Researcher: The target is the small subunit of exodeoxyribonuclease 7 from Acidaminococcus. Which part does our nanobody face?

Modeller: A largely helical, highly charged surface and a loop near the N-terminus. Every structure and binding outcome here is a prediction, unsupported by experiment.

Researcher: The target sequence is: MAAKKATFEDNMKRLEEIVEALESGNLPLEDTVKLYKEGMTLSAQCGAALKKVEQEVQKVTETTSGDVKLELFPEEDA

The starting nanobody, numbered sequentially rather than by an antibody scheme, is: EVQLVESGGGLVQPGGSLRLSCAASGFSFSIDVMSWVRQAPGKGLEWVAVISGSGALIDYVDSVKGRFTISRDNAKKSLYLQMNSLRAEDTAVYYCARPDPDSGNYYDVDGAVRGQGTLVTVSS

Does glutamate in place of Asp102, in the binder's CDR3 loop, leave affinity intact?

Modeller: Yes, predicted affinity is about the same. The salt bridge to target Lys37 gives way to glancing contact with Lys37 and Thr41, so it seems dispensable. The parent, meaning the best design so far, stays unchanged.

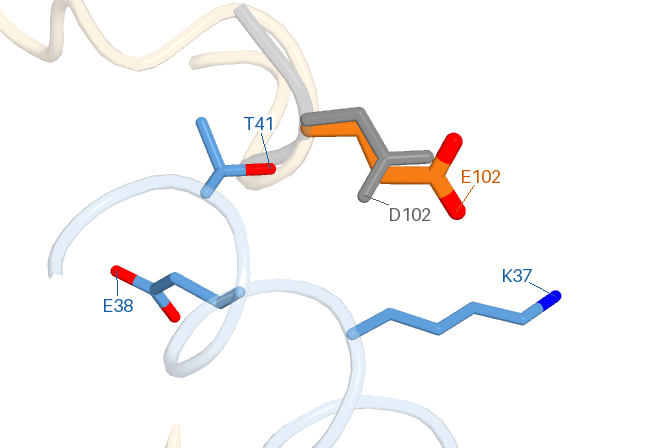
Glutamate in place of Asp102 near target Lys37, Glu38 and Thr41, with the old side chain gray, the new orange and target residues blue. Only one of the repeated predictions is pictured each time, with dashes for its possible hydrogen bonds; the text counts only contacts that most of the models share.

Researcher: What happens to affinity with arginine in place of Ile31, tryptophan in place of Asp59 and aspartate in place of Pro101, one in each CDR?

Modeller: It is predicted to fall sharply. In the parent, Ile31 rests against target Asp31, Lys34 and Leu35, Asp59 pairs with target Lys4, and Pro101 meets target Glu38. The variant cannot be placed reliably, and no single substitution can be blamed.

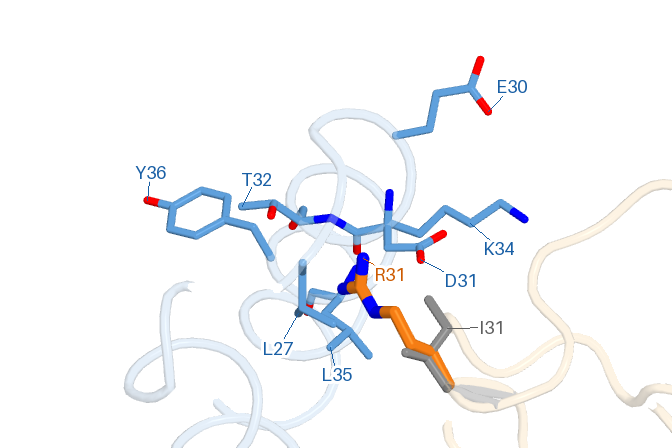
Arginine in place of Ile31, overlaid on the parent's pose, with target Leu27, Asp31, Lys34 and Leu35.

Researcher: Would threonine in place of both Val33 in CDR1 and Leu57 in CDR2, plus leucine in place of Tyr107 in CDR3, mature affinity?

Modeller: No, they erode predicted affinity. Val33 originally contacts target Arg14, Leu57 meets target Asp10, and Tyr107 lines the target's N-terminal loop while hydrogen bonding to Asp10. The new pose is too uncertain to say what survives.

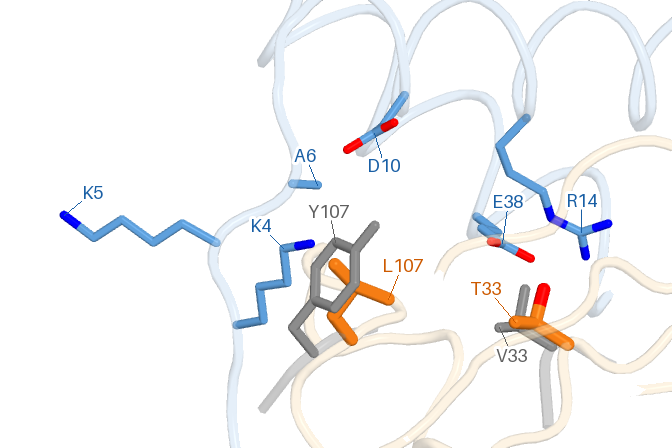
Leucine in place of Tyr107 and threonine in place of Val33, with target Lys4, Lys5, Ala6, Asp10, Arg14 and Glu38.

Researcher: Does glutamine in place of Tyr107 preserve affinity?

Modeller: Yes, computed affinity holds. Glutamine loses the hydrogen bond to target Asp10 but bonds to target Asn11, Gln45 and the Lys4 backbone, which may compensate. The parent keeps tyrosine.

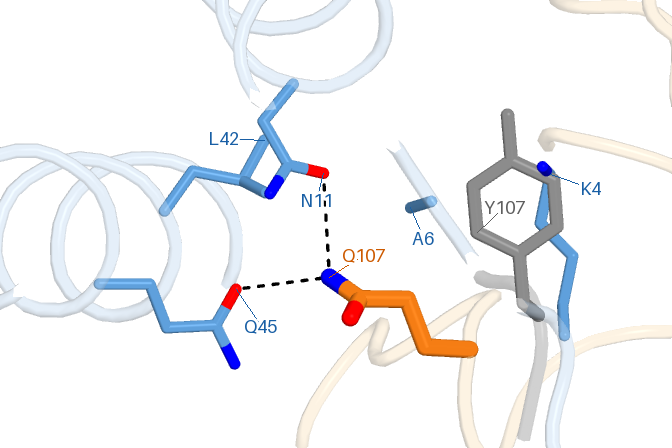
Glutamine in place of Tyr107, with the parent overlaid on the new pose, near target Lys4, Ala6, Asn11, Leu42 and Gln45.

Researcher: What does phenylalanine in place of Tyr106, also in CDR3, do to affinity?

Modeller: It raises predicted affinity, giving a new parent. Removing the hydroxyl costs hydrogen bonds to target Asp10 and Asn11, but the ring still lies against Ala6, Asp10 and Arg14 and now reaches Leu42. Binder Asn105 also gains hydrogen bonds to the target backbone at Lys4 and Ala6. This spot seems to prefer a nonpolar ring.

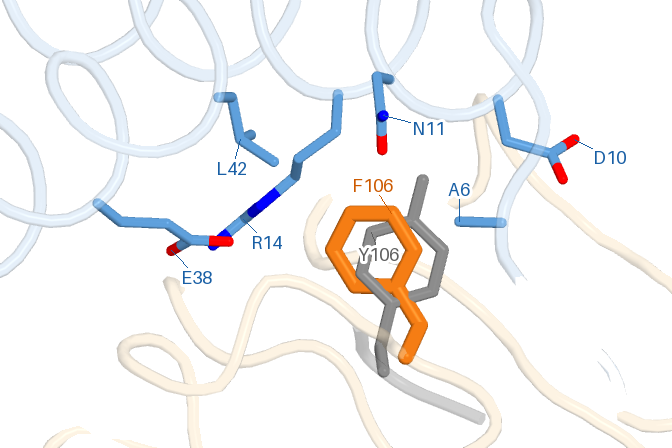
Phenylalanine in place of Tyr106, among target Ala6, Asp10, Asn11, Arg14, Glu38 and Leu42.

Researcher: Would tyrosine in place of Gly104, in the same loop, count as affinity-maturing?

Modeller: No, modelled affinity declines. A backbone hydrogen bond to target Gln45 becomes simple packing, and binder Pro101 loses touch with target Glu38. Glycine may permit a loop shape that tyrosine disfavors.

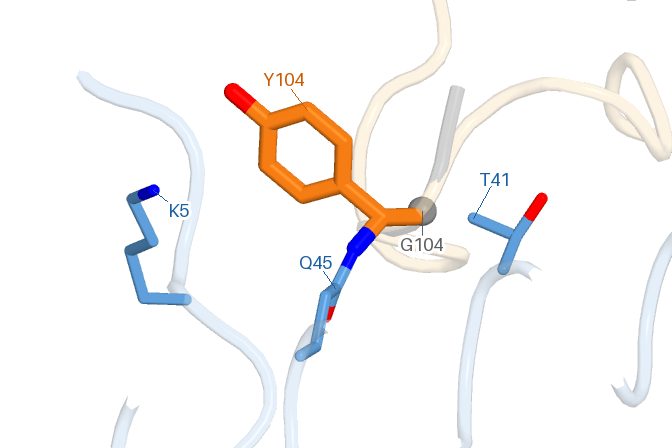
Tyrosine in place of Gly104, near target Lys5, Thr41 and Gln45.

Researcher: Is affinity unchanged with tyrosine in place of Asp32, lysine in place of Ser54 and valine in place of Ser103, again one per CDR?

Modeller: No, predicted affinity actually increases, and all three join the parent. Tyr32 gives up a salt bridge to target Lys34, and Val103 loses serine's faint contact with target Gln45. Lys54 loses the side-chain hydrogen bond to target Glu17 but keeps the backbone one, while binder Gly55 and Ala56 add their own. Binder Arg98 also no longer sits near the like-charged target Lys34. The backbone bonds and reduced repulsion may help, but this step isolates no substitution.

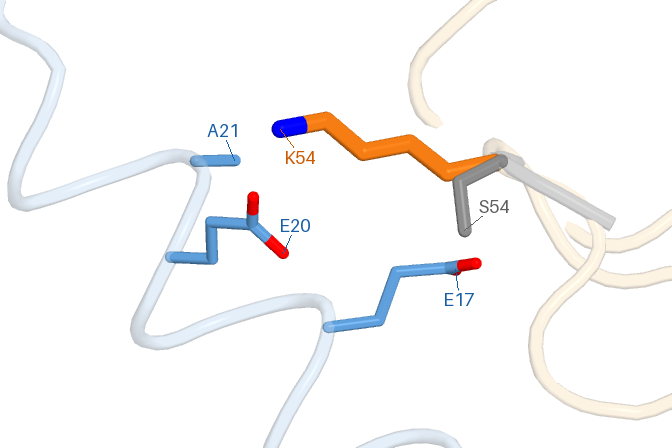
Lysine in place of Ser54, beside target Glu17, Glu20 and Ala21.

Researcher: How does proline in place of Val109, in CDR3, affect affinity?

Modeller: It greatly reduces predicted affinity. Neither residue contacts the target consistently, yet binder Phe106 loses packing against target Asp10 and Asn11, as does binder Asn105 against target Lys5. Proline's constrained backbone may distort the loop.

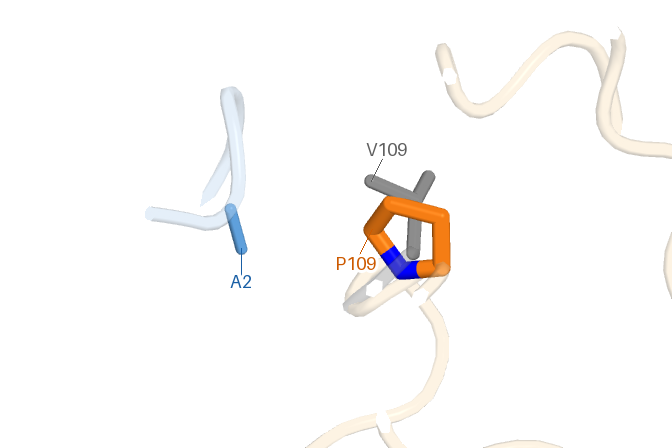
Proline in place of Val109, with target Ala2.

Researcher: Is alanine in place of Gly53, in CDR2, a maturing substitution?

Modeller: No, computed affinity stays flat, and glycine remains. Both hydrogen bond to target Glu17 through the backbone, so the methyl group seems tolerated without adding anything.

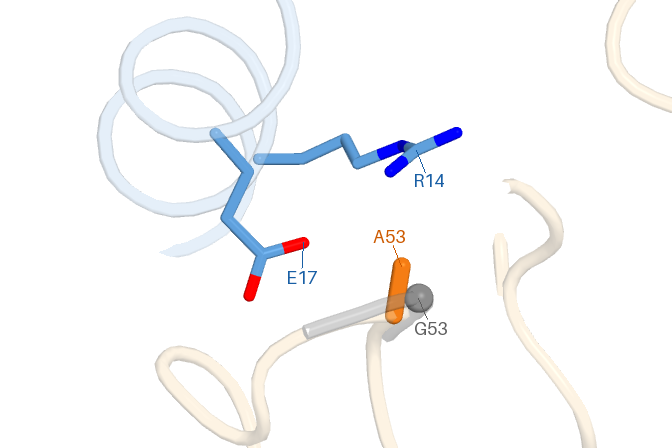
Alanine in place of Gly53, near target Arg14 and Glu17.

Researcher: Does leucine in place of Tyr107, on its own, leave affinity intact?

Modeller: No, predicted affinity drops steeply. Leucine still lies along target Lys4, Lys5 and Ala6, but loses both the packing and the hydrogen bond with Asp10. Binder Asn105 and Phe106 shed contacts too. Hydrophobic bulk alone appears insufficient.

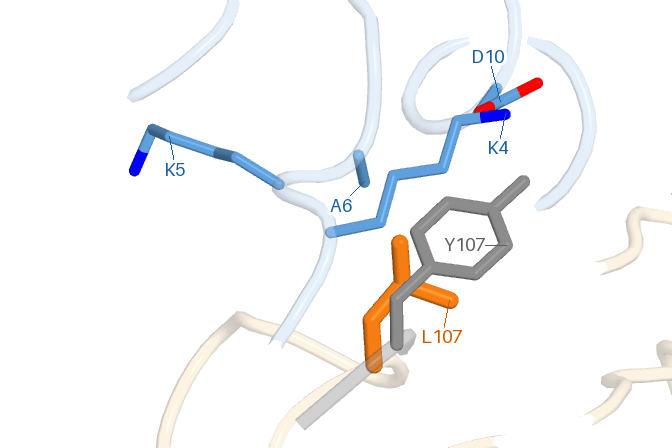
Leucine in place of Tyr107, with target Lys4, Lys5, Ala6 and Asp10.

Researcher: What does glutamine in place of Tyr107 do in the current parent?

Modeller: It lowers modelled affinity severely. Of tyrosine's contacts, only packing against target Lys4 remains, and the alternative hydrogen bonds glutamine makes in the starting design do not appear. That may be why a substitution tolerated in one background is costly in another.

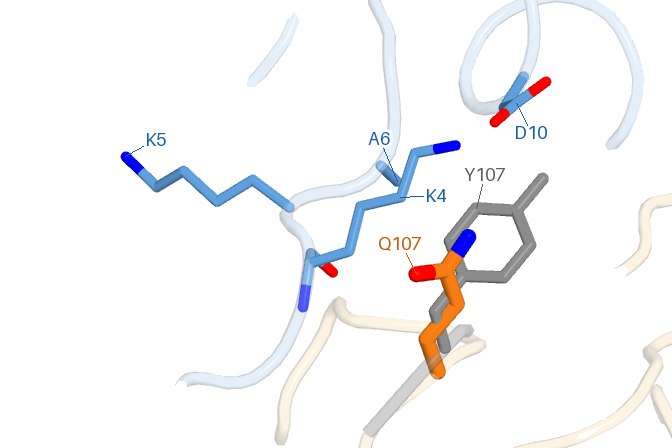
Glutamine in place of Tyr107, with target Lys4, Lys5, Ala6 and Asp10.

Researcher: Would arginine in place of Ser52, in CDR2, mature affinity?

Modeller: No, it badly erodes predicted affinity. Serine's hydrogen bond to target Glu17 becomes a salt bridge, but arginine approaches the positive target Lys13, and binder Gly55 and Ala56 lose their backbone bonds to that glutamate. The charge pair apparently cannot repay the disruption.

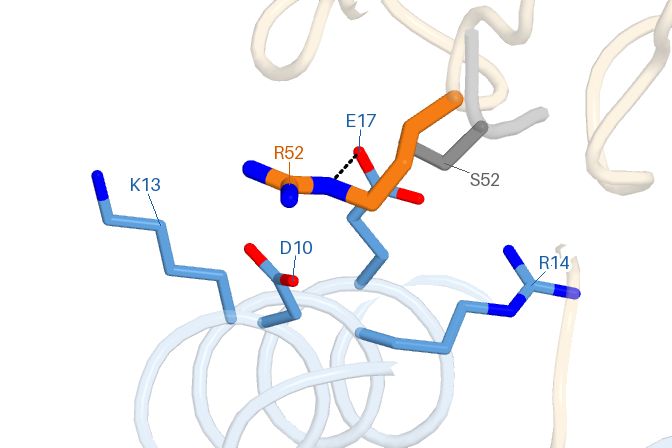
Arginine in place of Ser52, among target Asp10, Lys13, Arg14 and Glu17.

Researcher: Does affinity hold with valine in place of Ile31, in CDR1?

Modeller: No, it is expected to drop. Valine keeps the backbone bond to target Arg14 and contact with Leu35, but trades target Asp31 for Ala21 and Leu27. Binder Tyr32 gains contacts while Leu57 and Asn105 lose some, suggesting that the shorter side chain shifts how the binder sits.

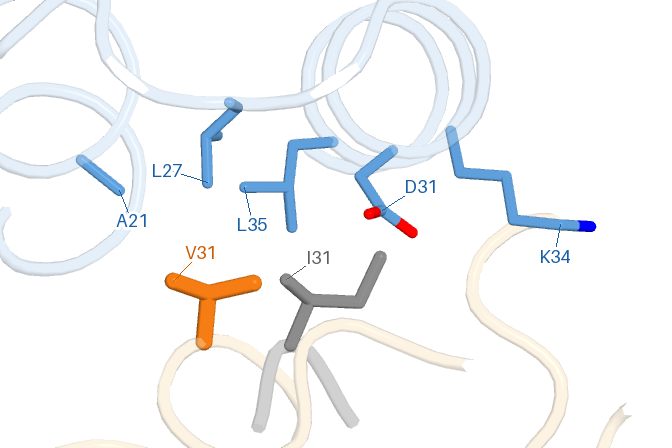
Valine in place of Ile31, near target Ala21, Leu27, Asp31, Lys34 and Leu35.

Researcher: What does threonine in place of Val33 do by itself?

Modeller: It raises predicted affinity and is carried forward. Packing against target Arg14 gives way to marginal contact with Arg14 and Glu38. A hydroxyl may suit these charged surroundings, but the contacts do not explain the gain. Its earlier appearance in a losing combination says little about its own effect.

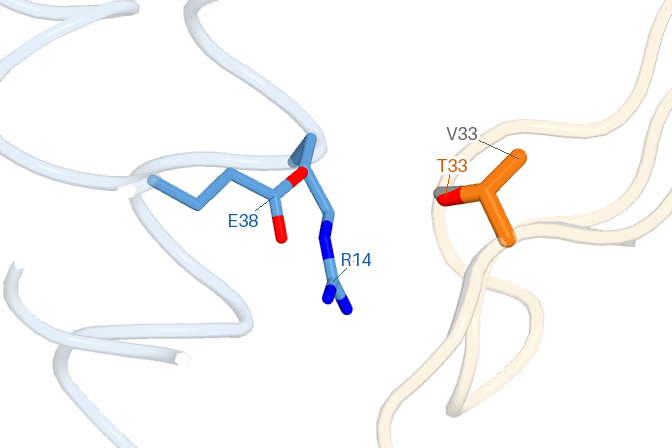
Threonine in place of Val33, with target Arg14 and Glu38.

Researcher: Would a CDR3 step combining asparagine in place of Pro101, threonine in place of Asp102 and tryptophan in place of Tyr107 mature affinity?

Modeller: No, computed affinity falls a long way. Asn101 maintains contact with target Glu38, while Thr102 exchanges the salt bridge to target Lys37 for a backbone bond to Thr41. Trp107 keeps tyrosine's packing without its hydrogen bond to target Asp10, and binder Asn105 loses its hold on the target loop. Their separate effects cannot be untangled.

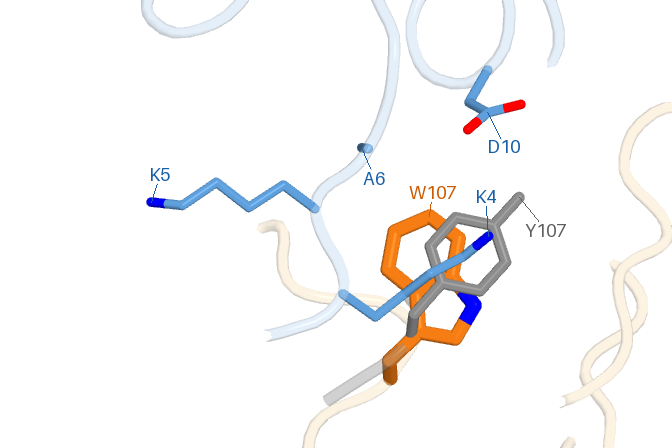
Tryptophan in place of Tyr107, beside target Lys4, Lys5, Ala6 and Asp10.

Researcher: Does glycine in place of Ala56, in CDR2, leave affinity intact?

Modeller: Yes, predicted affinity is essentially unchanged. Packing against target Glu17 disappears, but the backbone hydrogen bond persists, so the methyl group seems to matter little. The parent retains alanine.

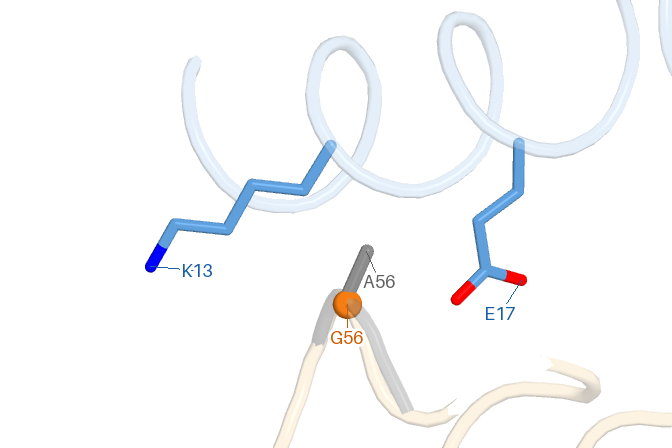
Glycine in place of Ala56, near target Lys13 and Glu17.

Researcher: What does tryptophan in place of Asn105, in CDR3, do to affinity?

Modeller: It cuts modelled affinity sharply. Asparagine bonds to the target backbone at Lys4 and Ala6 and rests against Lys5, whereas tryptophan only grazes target Leu42. Binder Gly104 also loses its bond to target Gln45. The large ring probably cannot reproduce the small amide's fit.

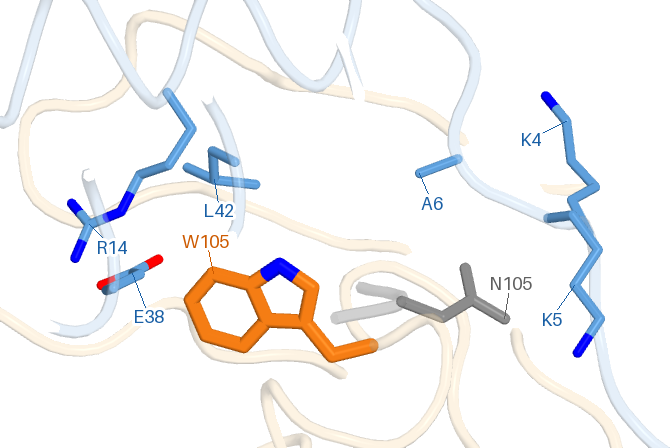
Tryptophan in place of Asn105, with target Lys4, Lys5, Ala6, Arg14, Glu38 and Leu42.

Researcher: Which design comes out best overall?

Modeller: The one carrying Tyr32, Thr33, Lys54, Val103 and Phe106. Its predicted binding is far better than the starting design's, and its interface is modelled with confidence.

Its sequence is: EVQLVESGGGLVQPGGSLRLSCAASGFSFSIYTMSWVRQAPGKGLEWVAVISGKGALIDYVDSVKGRFTISRDNAKKSLYLQMNSLRAEDTAVYYCARPDPDVGNFYDVDGAVRGQGTLVTVSS

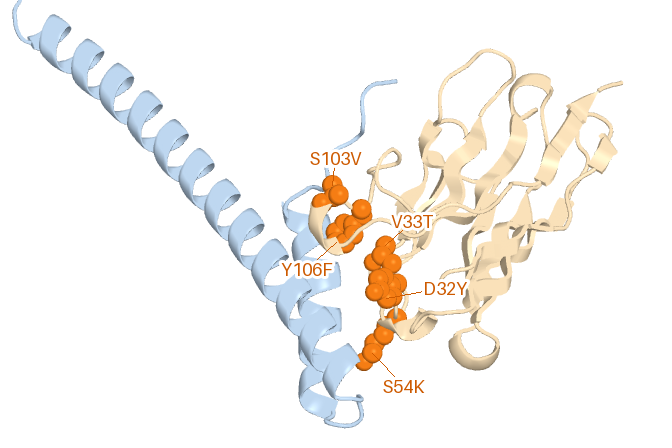
The whole final complex, with the target pale blue, the binder pale orange and side chains that differ from the start as orange spheres.

Researcher: What does this target want from a binder?

Modeller: The predictions favor a CDR3 fitted against the target's N-terminal loop and nearby helices. That means a small amide at binder position 105 to bond with the target backbone, a nonpolar aromatic ring at 106, and tyrosine at 107 for both packing and a hydrogen bond to target Asp10. In CDR2, they favor a small serine at 52, with the backbone of 53 through 56 bonding to target Glu17. In CDR1, they prefer isoleucine at 31 and threonine at 33 over valine at either.

They tolerate conservative substitutions at binder positions 53, 56 and 102. They argue against bulky replacements at 52, 104 or 105, proline at 109, and giving up Tyr107 once the surrounding contacts are in place.